The target was a Heparinase II/III-like C-terminal domain-containing protein from Devosia.

Target sequence: MRFGDSVVIADSGLQQPKGFDGDAHAGALGFEFSHGSALIVGSCGPAPADMPESKPLFRQALAHSSATIDAEDAVPPAGKSGAITLESAEHTLSMATLGYAKRFGVEIERRLTLLAEGTTLVGQDRIVVTGKPQGVLAVRFHLAPGIKVRPTLGENIARLVLPNGSVWSFLWEGARFHDEDSVRQSAYLGFHRTRQLVLEADVVEGGEIAWIFTKDQ

Starting minibinder sequence: MIETVIISIDLNEGNSYEINFNGADIQVEVFQSKKRVLLAVEYEGVAFIFRITRDGELSLEHESDSEDLELIAPSAEKDGDKLTLTFEVDRLN

In silico complex, binder last:
């Protein structure tokens, strides 16, 4: 979906247009986010061609900006693929995965909304109880290399400084927050160190995680 | 020119609202946690992000850059699950 200078690419169960991407992964709720020419949220990239034994690591849900329970990949019901699209509109996309229901007693629903000519991306990850809920929901955002995460004086807000000089704020509710190391691999540029943002919530409590990327300057 | 905008939300009725105010559409995304309400509001292409405590205390967390509008004097009233957000906007030529 697109609004103004922003593009969101989501793994909503939609097939890649022409050309198969064998590195598409089983998390089913992954997304990427860019504004102008700047990537903000991506994945760890494709496995390096000279390290084919690393392909499983790059395909797992943790290598994508996805939602996981107990750091595990989604396991869709037999004969089903990743996400189910619940809503697809010009500036809104909602999707769900059944891939945690058997092990963890919940479905995860993700809603993505672009506002204000794409200068604001609003996300919601909702826990839908279907059985005996258990585990920890983790929502991960692999930042493009060169983005710096800065603390603020505010509660539940962090600053993101992009290499192009843009400044974004990341806000959240309903979760514990930390950032940690990540990587991004590119066929042309090789490995780059980066950061990922992580939001966590106990699945037994139900509810939702809300998060916002918004452009300051 | 200063305009007063008033938004009324029933926190039990969902997470997403489209409200017409004087011919302009206002988009509202609402999220509740145990501590607070988080609101993302779009009015005339400008995003405002508010947090509101259970006692109705408002904080403005973010206002997007605009050459056309500036947010002034936001306030909120919370009566159980009814939330009324009032804000003034200054139209900058």

All structures and outcomes were computed with a predictive model, and none was measured.

## Design 1: F31Y and R36K

Mutating the starting binder with F31Y and R36K was computed to be strongly unfavorable. On strand 3, F31 had packed against target E208 and A210, whereas tyrosine lay against V122, Q124 and A210. In the binder's loop, R36 had formed salt bridges with target E155 and E173, but lysine only packed against E173. Keeping the positive charge thus did not preserve the pairing. The starting design was retained.

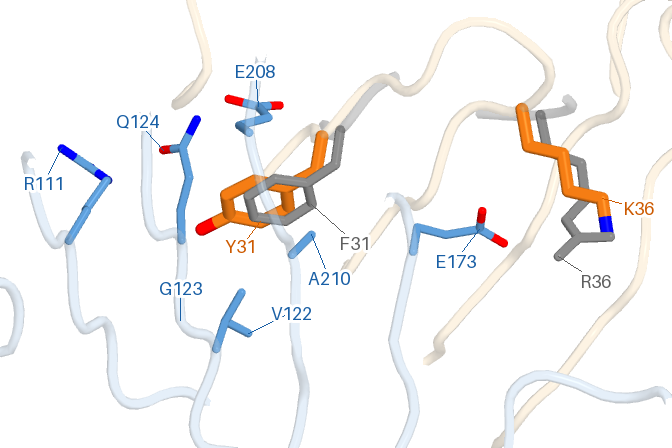
F31Y and R36K near target V122, Q124, E173 and A210, with old side chains gray, new ones orange and target residues blue. These views use one predicted model apiece and draw its polar contacts as dashes; the text goes by what most predictions agree on, which may be fewer bonds.

## Design 2: E29Y and F31Y

With E29Y and F31Y, both on strand 3, the design was less likely to bind than the start, by the model. Binder E29 had paired with target R111, while the uncharged tyrosine only packed against T113 and L115. Binder Y31 again left target E208, and binder N15 lost its hydrogen bond to that residue. Neither mutation was kept.

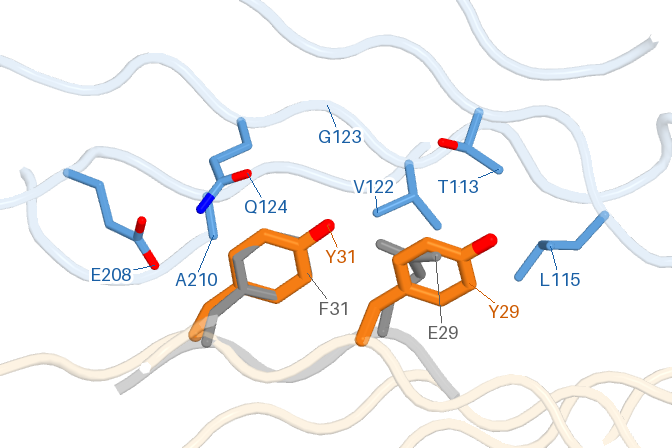
E29Y and F31Y beside target T113, L115, V122 and Q124.

## Design 3: E29Y, A40G, A47R and R51P

The combination of E29Y, A40G, A47R and R51P was computed to be highly unfavorable and was dropped. The model could not place this binder reliably, leaving its new contacts unknown. On strand 5, R51 had hydrogen-bonded to the target backbone at E155, N156 and W172 and paired with E173. Proline cannot do this, and may also have distorted the strand.

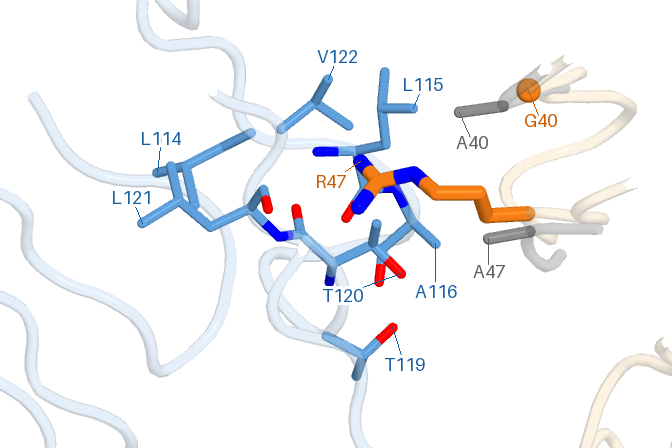
A47R and A40G laid onto the earlier design's pose, near target L115, A116, T120 and V122.

## Design 4: S33A, A40G, E42Q and H62R

By the model, S33A, A40G, E42Q and H62R made binding far less likely than for the start. Binder A33 lacked serine's hydrogen bond to target E173, G40 gave up slight contacts, and Q42 kept those of glutamate. On strand 6, H62 had hydrogen-bonded to target T214 and the K215 backbone. Arginine instead bonded to S169 and paired with D216, but approached the like-charged target R159, which may have offset the gain. The set was discarded.

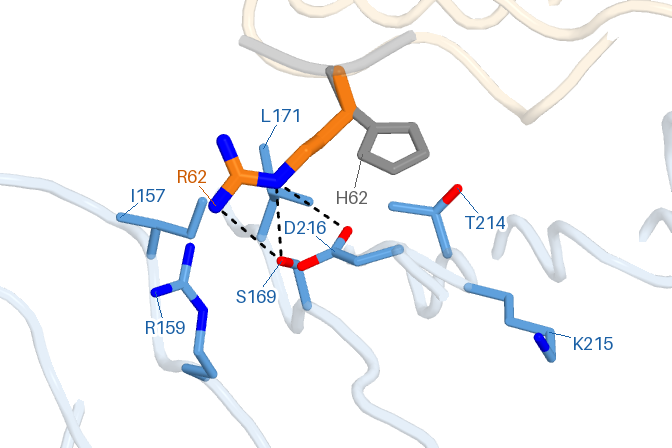
H62R among target R159, S169, T214 and D216.

## Design 5: V30A and H62I

V30A with H62I was computed to be favorable relative to the start. Binder position 30 had no steady target contact before or after. Isoleucine at 62 traded histidine's hydrogen bonds for packing against target L171, a plausible match of two nonpolar side chains. Binder S64 also gained a hydrogen bond to target T119, and A47 packed against T120. Both mutations were carried forward, their separate effects unresolved.

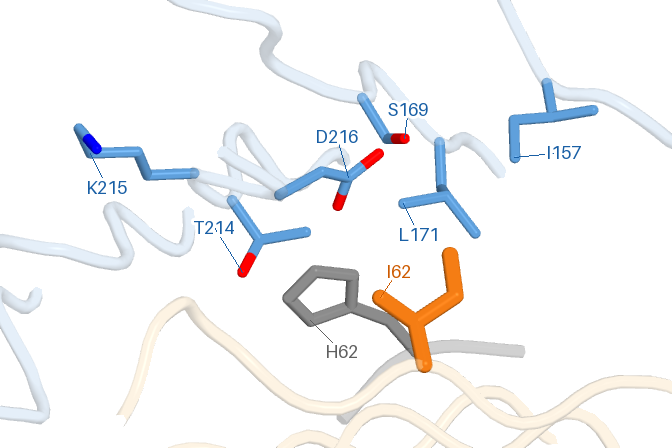
H62I beside target L171, T214 and K215.

## Design 6: A40G, I49L, R51E and L60Q

Adding A40G, I49L, R51E and L60Q left the design much less likely to bind, by the model, than the best design so far. No dependable pose emerged. Binder I49 had packed against target L171, I212 and T214, while A40 and L60 had only grazed the target. R51E reversed a charge that had paired with target E173, so repulsion may have contributed. Design 5 remained the parent.

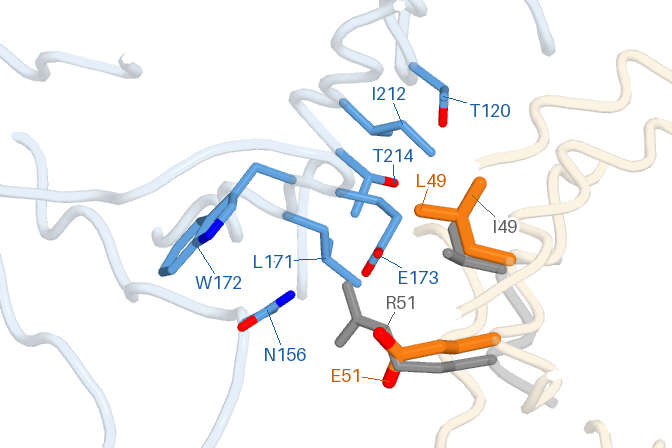
I49L and R51E with target N156, L171, E173 and I212.

## Design 7: Q27Y, S33E, V46I and A47L

The mutations Q27Y, S33E, V46I and A47L were computed to be unfavorable and were not retained. Binder Q27 had packed against target L115, which tyrosine scarcely reached. S33E removed the hydrogen bond to target E173 and put an acid against neighboring G174, probably a poor fit for this acidic patch. On the binder's strand 5, I46 made no steady contact and L47 kept alanine's packing against target T120.

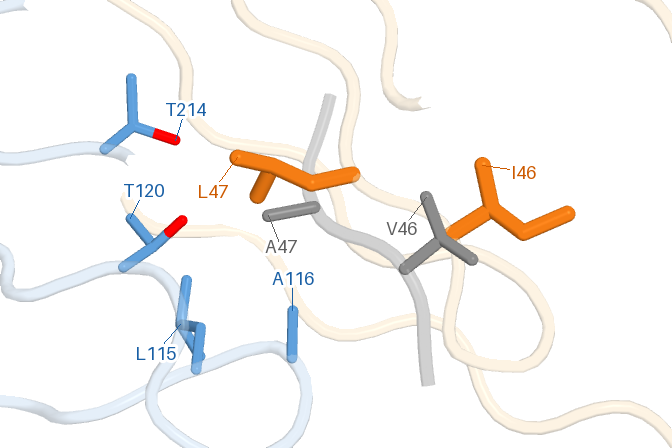
A47L and V46I near target A116 and T120.

## Design 8: E29P, L38V, I62K and D65A

A design carrying E29P, L38V, I62K and D65A was less likely to bind than Design 5, by the model. Binder P29 and A65 lost salt bridges to target R111 and K215, respectively. On strand 4, the shorter V38 no longer reached target I212. Binder K62 kept the L171 packing and, like arginine earlier, bonded to target S169 and D216, apparently without making up for the losses. The set was dropped.

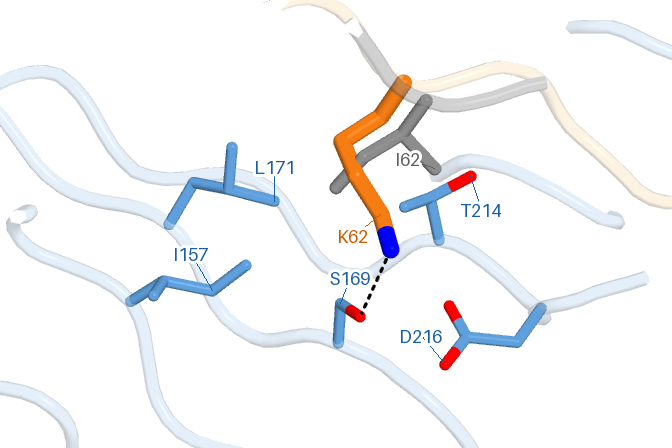
I62K near target S169, L171 and D216.

## Design 9: E29Y, R36A, R51L and E63M

Together, E29Y, R36A, R51L and E63M were computed to be unfavorable. Replacing the binder's two arginines removed their salt bridges to target E173 and the hydrogen bonds from R51 to the target backbone. The nonpolar replacements made only slight contact. Binder Y29 again lost the pairing with target R111, and position 63 stayed marginal. Design 5 was still the best design so far.

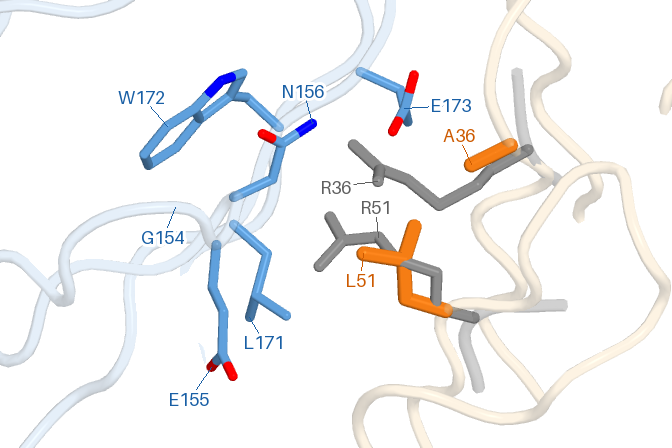
R51L and R36A facing target E155, N156, W172 and E173.

## Design 10: Y17H, E42D, S64Q and K78L

The model rated a design with Y17H, E42D, S64Q and K78L more likely to bind than Design 5. Binder positions 17 and 78 had no steady target contact, and D42 kept glutamate's contacts with target L115 and A116. In the loop after strand 6, S64 had hydrogen-bonded only to target T119. The longer glutamine also reached the T120 and T214 side chains and the T119 and K215 backbone. This network was the likeliest source of the gain, though it was not tested alone. All four mutations were carried forward.

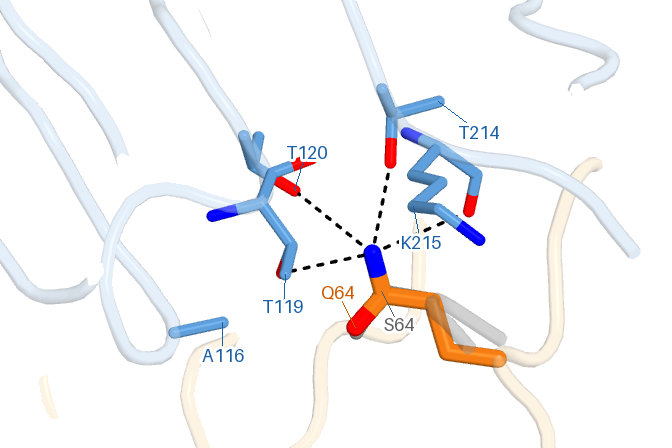
S64Q among target T119, T120, T214 and K215.

## Design 11: Q27N, F31L, R51Q and Q64M

Against the best design so far, Q27N, F31L, R51Q and Q64M were computed to be very unfavorable. Binder N27 drew back from target L115, and L31 left E173, G174 and E208 for V122, Q124 and I212. Binder Q51 lost arginine's salt bridge and hydrogen bonds, while M64 merely packed against target T119. The loss of both polar networks probably mattered most. None of the mutations was kept.

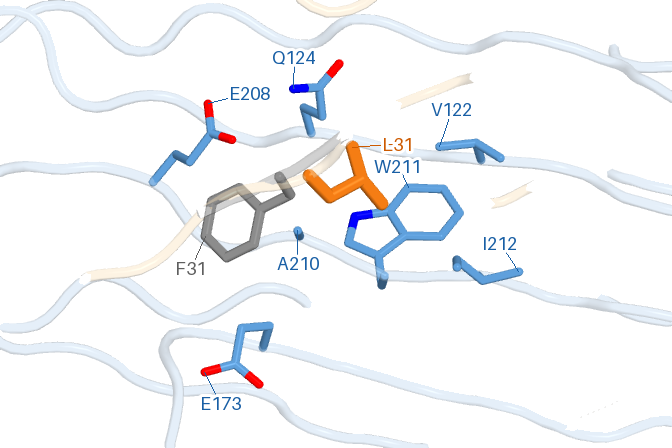
F31L near target V122, Q124, A210 and I212.

## Design 12: Q27F, D42N, I62M and D65N

Binding became far less likely, by the model, with Q27F, D42N, I62M and D65N. Binder F27 and N42 both lost packing against target L115, and N42 also lost the hydrogen bond to the A116 backbone. Binder M62 packed against target T214 as isoleucine had in Design 10, and position 65 remained peripheral. These modest changes did not fully explain so large an effect. Design 10 stood.

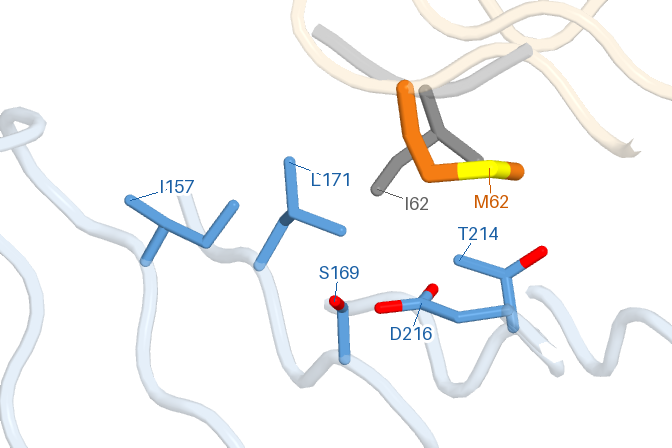
I62M beside target L171 and T214.

## Design 13: E29Y, A30I, L38W and G45N

E29Y, A30I, L38W and G45N were jointly computed to be strongly unfavorable and were set aside. Binder Y29 gave up packing against target T113, L115 and V122, while I30 changed little. The bulky W38 left target I212 for I157 and L171 and hydrogen-bonded to E173, and binder N45 bonded to target E117. The new bonds may have come at the expense of the fit along the target's strands.

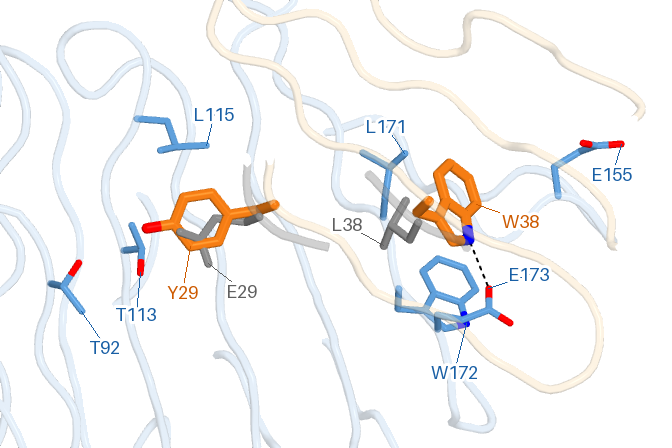
E29Y and L38W near target T113, L115, L171 and E173.

## Design 14: S16Y, L38R, A40I and Q64L

With S16Y, L38R, A40I and Q64L, the design was much less likely to bind, by the model, and its pose was too uncertain to interpret. Binder S16 had only brushed target R111. L38R put a charge where leucine had met target I212, A40I may have crowded L115 and V122, and L64 could not reproduce glutamine's hydrogen bonds. The set was not retained.

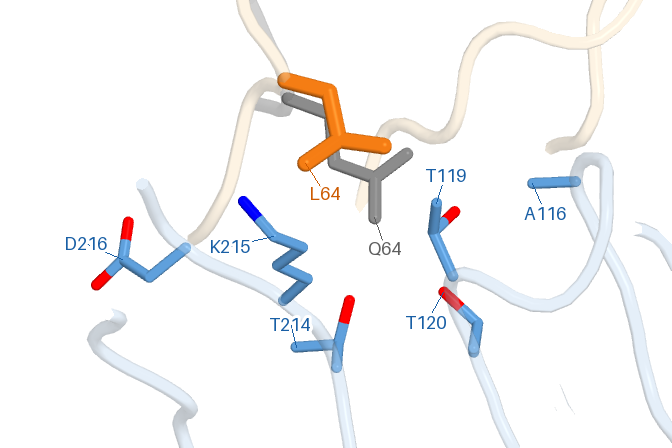
Q64L near target T119, T120, T214 and K215.

## Design 15: D42S, I49V, R51E and Q64N

The set D42S, I49V, R51E and Q64N was computed to be highly unfavorable and was discarded. Binder S42 nearly lost touch with target L115 and A116, whereas V49 kept isoleucine's partners. The shorter N64 preserved part of glutamine's network but missed target T120. Binder E51 lost arginine's hydrogen bonds and sat near the like-charged target E173, probably the most damaging change.

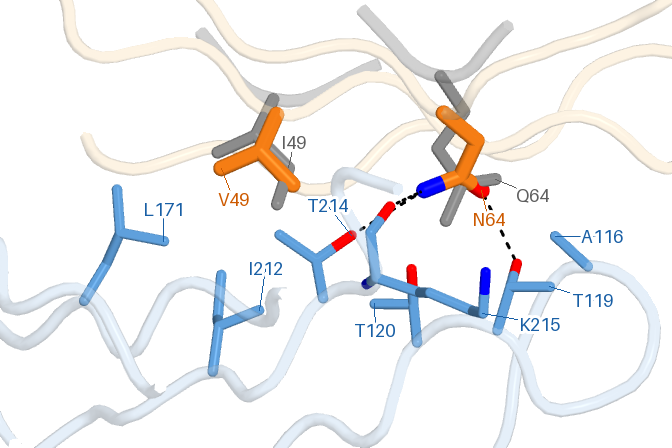
Q64N and I49V with target T119, L171, I212 and T214.

## What the predictions favored

Design 10 was the best overall and had a confidently predicted interface. With Y17H, V30A, E42D, H62I, S64Q and K78L, it was more likely to bind than the start, by the model.

Final sequence: MIETVIISIDLNEGNSHEINFNGADIQVEAFQSKKRVLLAVDYEGVAFIFRITRDGELSLEIEQDSEDLELIAPSAELDGDKLTLTFEVDRLN

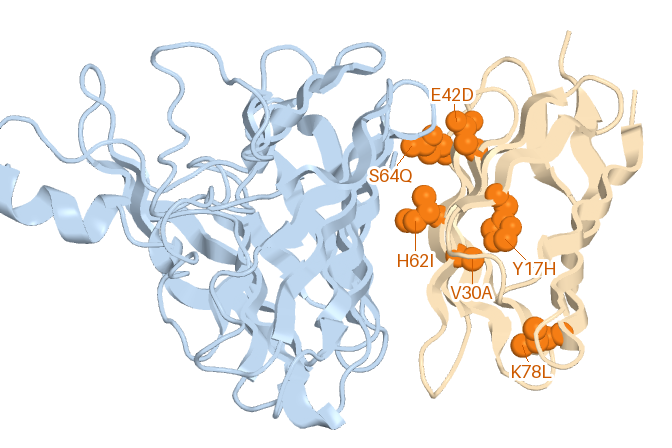
The final complex, with the target pale blue, the binder pale orange and side chains differing from the start as orange spheres.

Because mutations always came in groups, preferences at single positions were inferred. The predictions favored hydrogen-bond donors and positive charge around target E173, supplied by binder S33, R36 and R51. Every design that replaced R51 was less likely to bind. Against target L171, I212 and T214, they favored medium-sized aliphatic side chains at binder positions 38, 49 and 62, with F31 nearby on target A210. Binder position 64 suited glutamine, a polar side chain long enough to link target T119, T120, T214 and K215. Along target L115 and A116, binder Q27, E29 and an acid at 42 were preferred, and binder N15 bonded to target Q124 and E208.

The predictions argued against acids near target E173, aromatic residues at binder positions 27 and 29, replacing A40, positive charge at 62 and nonpolar side chains at 64.